Interviewer: The starting design is a nanobody against a DUF5640 domain-containing protein from Paenibacillaceae.

Target: MSKLRALFMFIGILFAISGCTQKNEDLIIGNWVGDQASQKFGVIEELSQYNYLEITNTEVIIKNFVYLMQDNKMVMEFSDGEKQMKYELINKNHITINNKRYTIDLKKNEMTIKNENVELHYKKEGK

Starting nanobody: EVQLVESGGGVVQPGGSLRLSCVASRILIEYVWMAWYRQTPGNQRDWLATINPLGEANYADSVKGRFTVSRDNAKNTVYLQMNSLRPEDTALYYCRDMNLDYWGQGTLVTVSS

How does it sit?

Designer: Numbering each chain sequentially, CDR1 lies along the target strand carrying Val66 to Met69, pairing backbones with it. CDR2 meets the helical target residues Gln36 and Ala37, while CDR3 reaches target Phe41 and sets Leu100 against the strands. All structures and outcomes here are computed, with no experimental confirmation.

Interviewer: The first step makes p.Leu28Asn and p.Asn99Gln. Binder Leu28 touches target Tyr67, Met69 and Met74, and Asn99 hydrogen-bonds to target Gln39.

Designer: It ranks far lower, with no reliable placement. A polar amide may suit that greasy patch poorly, though lengthening residue 99 could also matter.

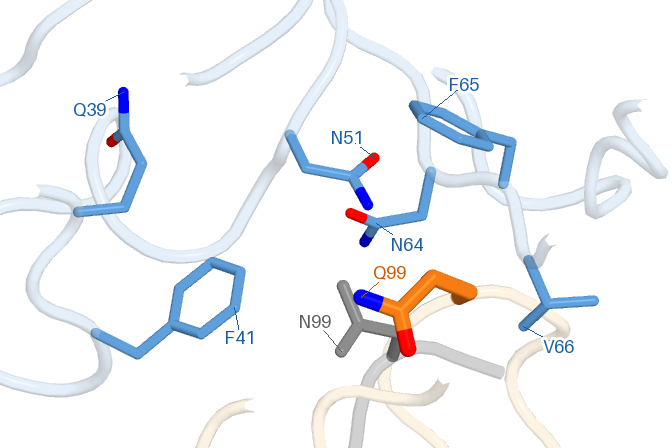
Binder edit p.Asn99Gln near target Gln39, Asn51 and Asn64, with the old side chain gray, the new orange and target residues blue. In every panel, a dashed line is a polar contact in that particular model; the text goes by what most predictions agree on, which may be fewer bonds.

Interviewer: Next come p.Glu30Val and p.Met34Tyr, CDR1 positions without steady target contact.

Designer: The modelled interaction gets weaker. Val30 only grazes target Gln36, Tyr34 finds no steady partner, and binder Tyr31, Pro53 and Leu100 each lose a contact, suggesting the loops shift.

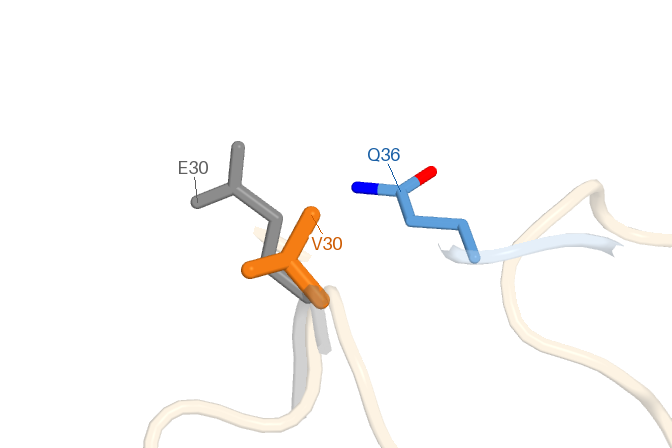
Edit p.Glu30Val beside target Gln36.

Interviewer: What about p.Tyr31Asp, p.Val32Leu and p.Met98Phe? The old residues rest on target Tyr67 and Met74, Val66, and Phe41, respectively.

Designer: That ranks far lower, and the pose is uncertain. Charge against a hydrophobic surface could be costly, as could the added bulk.

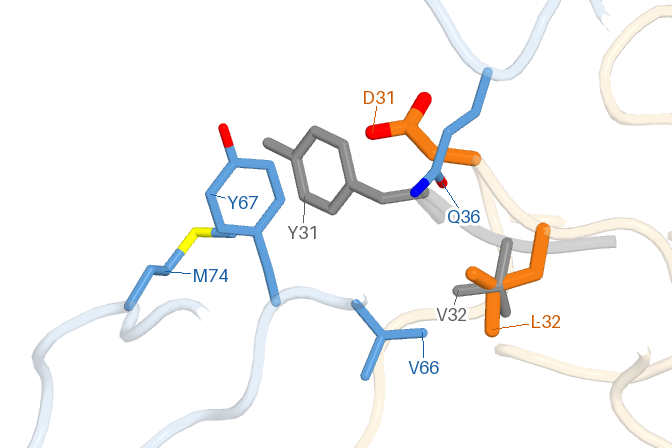
Edits p.Tyr31Asp and p.Val32Leu near target Val66, Tyr67 and Met74.

Interviewer: Then p.Ile27Trp with p.Tyr31Met? Binder Ile27 lies against target Val66 and Leu68, Tyr31 against Tyr67 and Met74.

Designer: The modelled interaction gets much weaker, without a dependable pose. Tryptophan may be too large there, but the edits aren't separated.

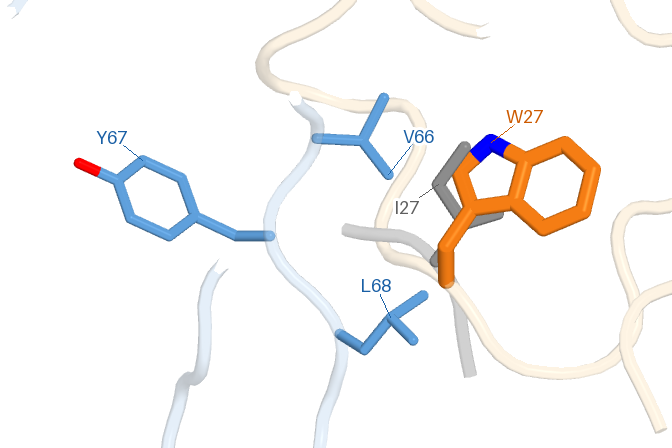
Edit p.Ile27Trp near target Val66, Tyr67 and Leu68.

Interviewer: Now p.Tyr31Met comes with p.Pro53Met, replacing the CDR2 proline on target Gln36 and Ala37.

Designer: It ranks far lower, again with no trustworthy placement. Proline's rigid ring may help shape the loop against that helix.

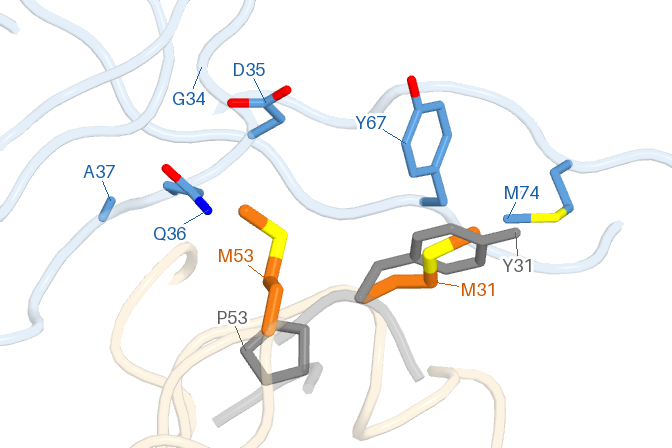
Edits p.Tyr31Met and p.Pro53Met near target Gln36, Ala37, Tyr67 and Met74.

Interviewer: And p.Arg26Ser with p.Leu54Asn? Binder Arg26 pairs backbones with target Met69, and Leu54 touches target Ala37.

Designer: This ranks higher and becomes the running best. Both contacts persist, so they don't explain the gain. Backbone pairing, at least, needs no particular side chain.

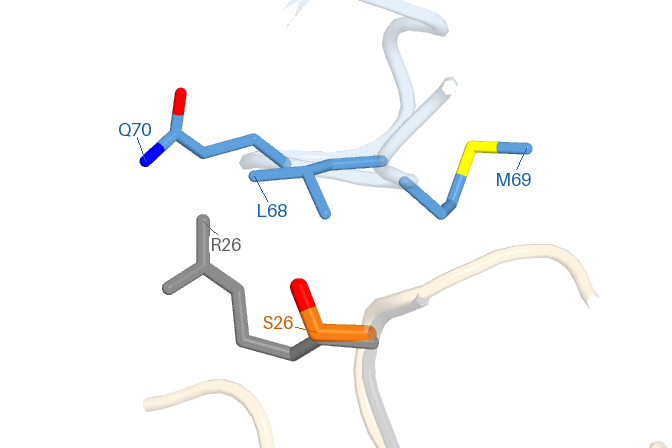
Edit p.Arg26Ser near target Leu68, Met69 and Gln70.

Interviewer: From there, p.Ile27Val and p.Asp97Tyr? Binder Ile27 covers target Val66 and Leu68, while Asp97 in CDR3 just brushes Val66.

Designer: The design ranks far lower and has no convincing pose. Valine may underfill its place, or tyrosine may crowd the interface.

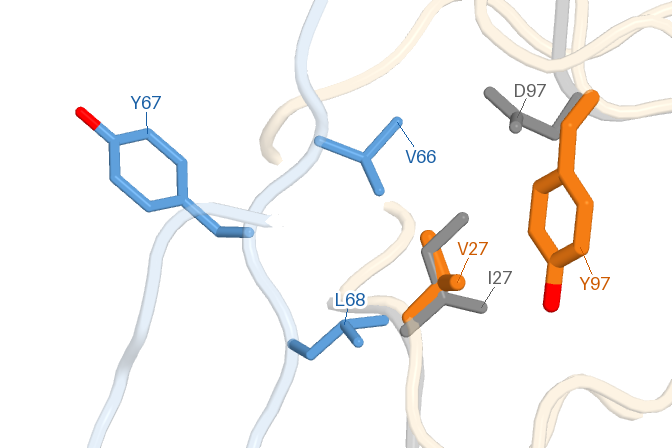
Edits p.Ile27Val and p.Asp97Tyr near target Val66, Tyr67 and Leu68.

Interviewer: Take p.Leu28Val, p.Tyr31Phe and p.Asn54Asp. The first two positions share target Tyr67 and Met74, and the third meets Ala37.

Designer: The ranking is essentially unchanged, so the running best stays. All three keep their contacts, suggesting that a smaller hydrophobe at 28 is tolerated and Tyr31's hydroxyl is dispensable.

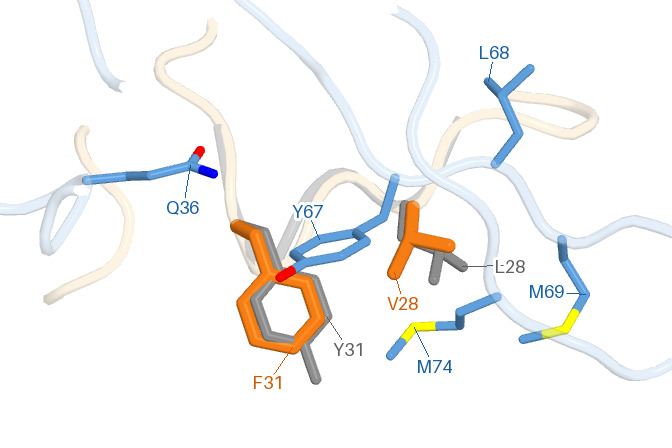
Edits p.Leu28Val and p.Tyr31Phe near target Tyr67, Leu68, Met69 and Met74.

Interviewer: What of p.Leu28Ile, p.Asn54Asp and p.Tyr102Arg? Positions 28 and 54 sit as before, and binder Tyr102 hydrogen-bonds to target Glu77.

Designer: The modelled interaction gets weaker. Ile28 and Asp54 keep their partners and Arg102 forms a salt bridge with Glu77, but binder Leu100 loses target Asn64. The charge pair may not repay the cost of shedding water.

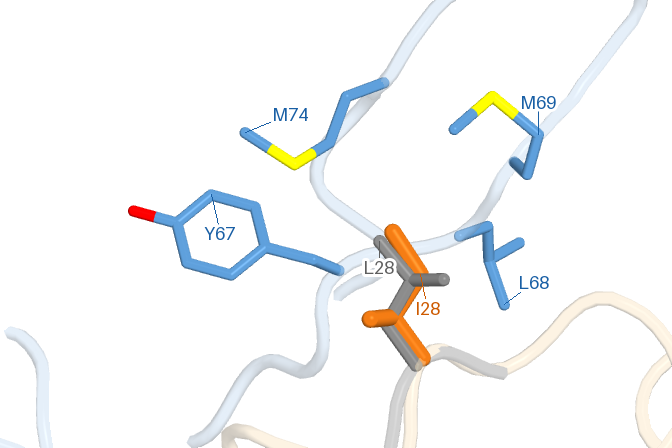
Edit p.Leu28Ile near target Tyr67, Leu68, Met69 and Met74.

Interviewer: Next are p.Leu28Ile, p.Tyr31Met and p.Asp97Glu, at the two positions on target Tyr67 and Met74 and the one skimming Val66.

Designer: It ranks higher, and all three carry forward. Ile28 loses target Leu68, Met31 keeps both partners, and the longer Glu97 reaches Val66. Binder Asn99 gains hydrogen bonds to target Gln36 and Asn51, so CDR3 may be better seated. Met31 evidently can fit, which points toward its companion edits in the earlier drops.

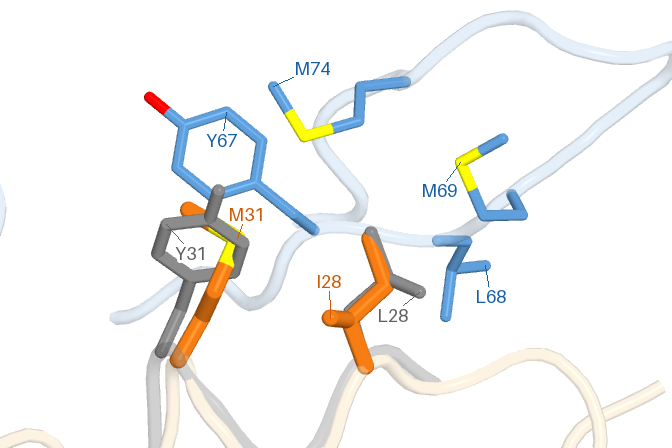
Edits p.Leu28Ile and p.Tyr31Met near target Tyr67, Met69 and Met74.

Interviewer: Then p.Met31Leu and p.Pro53Phe? Binder Met31 lies on target Tyr67 and Met74, Pro53 on Gln36 and Ala37.

Designer: That ranks far lower. Leu31 gains a backbone hydrogen bond to target Gln36 but loses Met74. Phe53 keeps proline's partners, yet binder Asn99 loses its new hydrogen bonds, perhaps because the bulky ring displaces the loops.

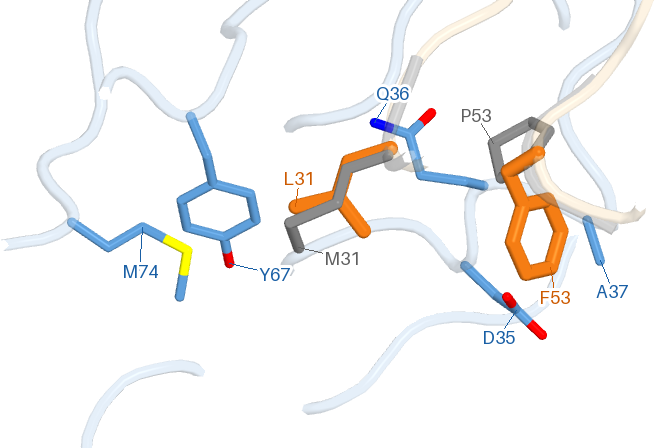
Edits p.Met31Leu and p.Pro53Phe near target Gln36, Ala37, Tyr67 and Met74.

Interviewer: How about p.Ser26Arg and p.Leu100Met? Binder Ser26 pairs with target Met69, and Leu100 spans target Asn64 to Val66 and Glu77 to Ser79.

Designer: The modelled interaction gets stronger, making this the running best. Arg26 adds packing on target Leu68 and another hydrogen bond to Met69's backbone. Met100 keeps all but Asn64, though binder Ile28 loses target Tyr67 and Glu97 loses Val66. Arginine's reach or methionine's flexibility could be responsible.

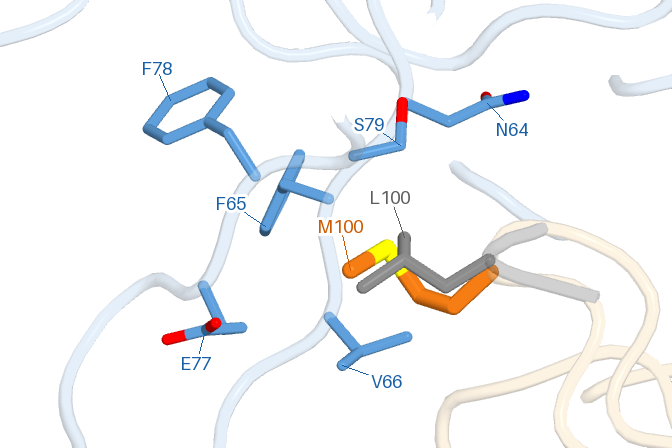
Edit p.Leu100Met near target Phe65, Val66, Glu77 and Phe78.

Interviewer: Now p.Pro53Leu and p.Met100Ser, changing the proline on the target's helix and the methionine across its strands.

Designer: It ranks far lower. Leu53 loses target Ala37, and Ser100 only grazes Val66 and Ser79. Serine is probably too small and polar to cover that patch.

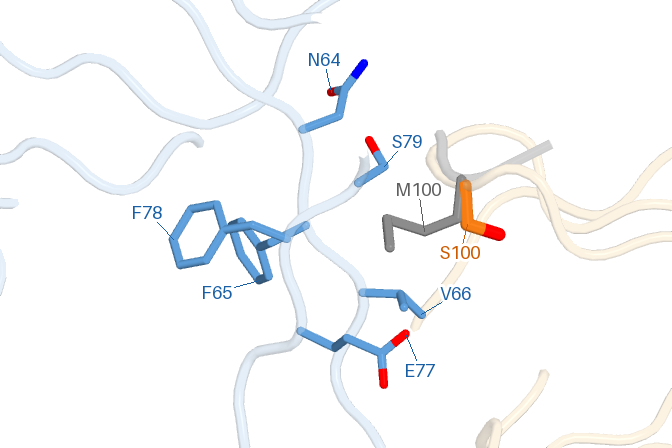
Edit p.Met100Ser near target Val66, Phe78 and Ser79.

Interviewer: And p.Met31Phe, p.Val32Leu and p.Met98Phe? These positions touch target Tyr67 and Met74, Val66, and Phe41, respectively.

Designer: The modelled interaction gets weaker. Leu32 and Phe98 keep their partners, but Phe31 loses Met74. Binder Ile28 regains target Tyr67 while Val2 and Arg26 leave Leu68, so the added bulk may shift CDR1.

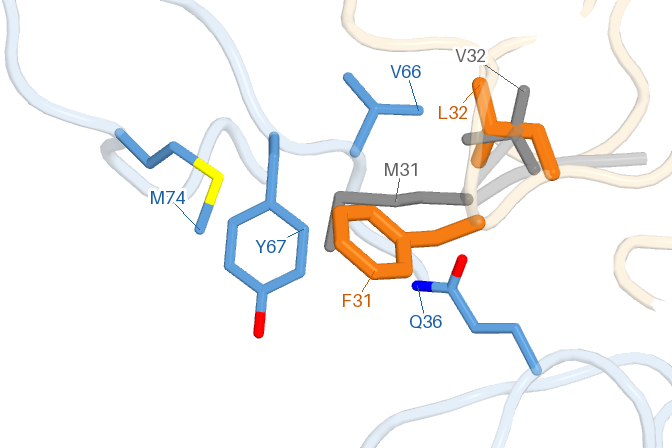
Edits p.Met31Phe and p.Val32Leu near target Val66, Tyr67 and Met74.

Interviewer: What about p.Met31Phe with p.Asn54Leu, where binder Asn54 now scarcely reaches target Ala37?

Designer: That ranks far lower. Leu54 settles on Ala37, but Phe31 again misses target Met74, and binder Asn99 loses its bond to target Gln36. Phenylalanine was tolerated earlier, so its fit probably depends on its neighbours.

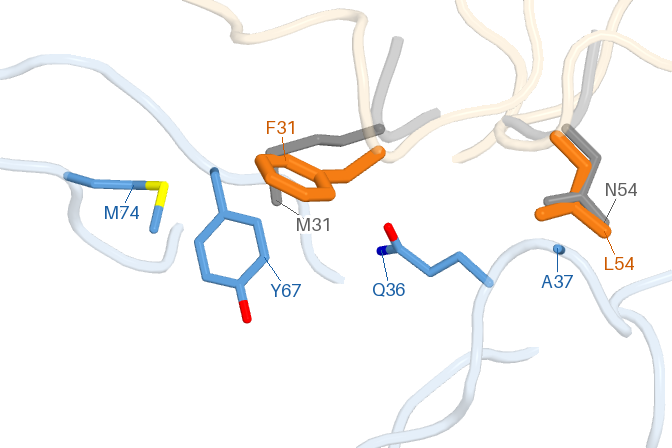
Edits p.Met31Phe and p.Asn54Leu near target Ala37, Tyr67 and Met74.

Interviewer: Then p.Ile28Leu, p.Met31Tyr and p.Met100Tyr? Binder Ile28 touches target Met69 and Met74, Met31 touches Tyr67 and Met74, and Met100 covers the patch around Phe65.

Designer: The modelled interaction gets much weaker. Leu28 and Tyr31 make their starting contacts, but Tyr100 loses target Phe65 and binder Asn99 loses Gln36. A rigid ring may fit less well than a flexible chain, though no variant isolates it.

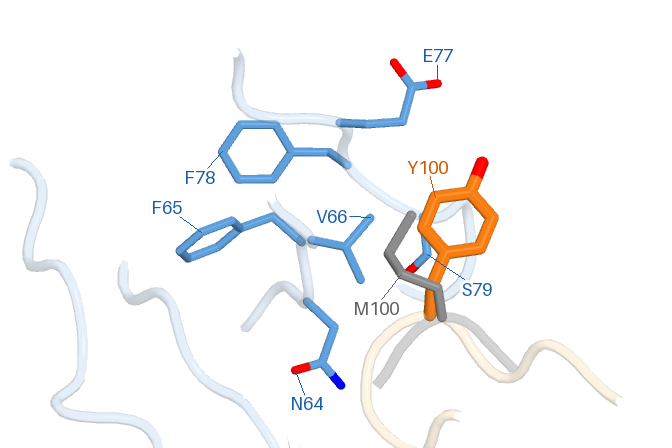
Edit p.Met100Tyr near target Phe65, Val66, Glu77 and Phe78.

Interviewer: Which design comes out best overall?

Designer: The one from the step pairing p.Ser26Arg with p.Leu100Met. It ranks far higher than the start, with a confidently predicted interface. Its net edits are p.Leu28Ile, p.Tyr31Met, p.Leu54Asn, p.Asp97Glu and p.Leu100Met.

Final nanobody: EVQLVESGGGVVQPGGSLRLSCVASRIIIEMVWMAWYRQTPGNQRDWLATINPNGEANYADSVKGRFTVSRDNAKNTVYLQMNSLRPEDTALYYCREMNMDYWGQGTLVTVSS

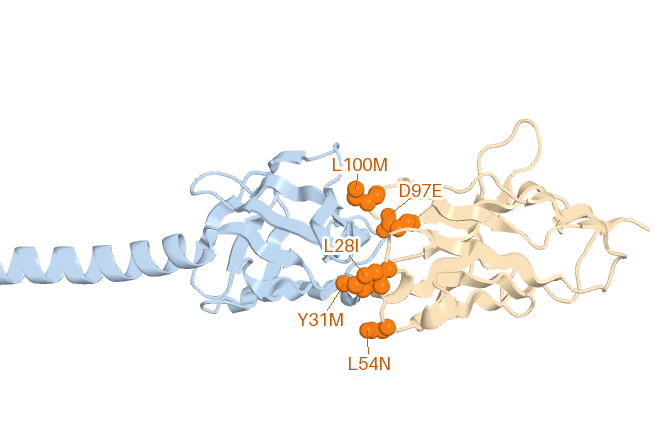
The final complex, target pale blue and binder pale orange, with side chains that differ from the start as orange spheres.

Interviewer: So what does this target want from a binder?

Designer: The predictions favor medium-sized hydrophobes along the target's Val66 to Met74 surface, supplied by binder Ile27, Ile28, Met31 and Val32, with Arg26 bonding to target Met69's backbone. They favor binder Trp33 and Met98 on target Phe41, a compact Pro53 against the helix, Asn99's amide bonding to target Gln36 and Gln39, and a flexible hydrophobe at 100 covering target Phe65 and Phe78.

They disfavor designs that replace Ile27 or Pro53, put polar residues at 28 or 100, place a charge at 31, or add aromatic bulk in CDR3. Since edits always come in groups, each of these preferences is an inference.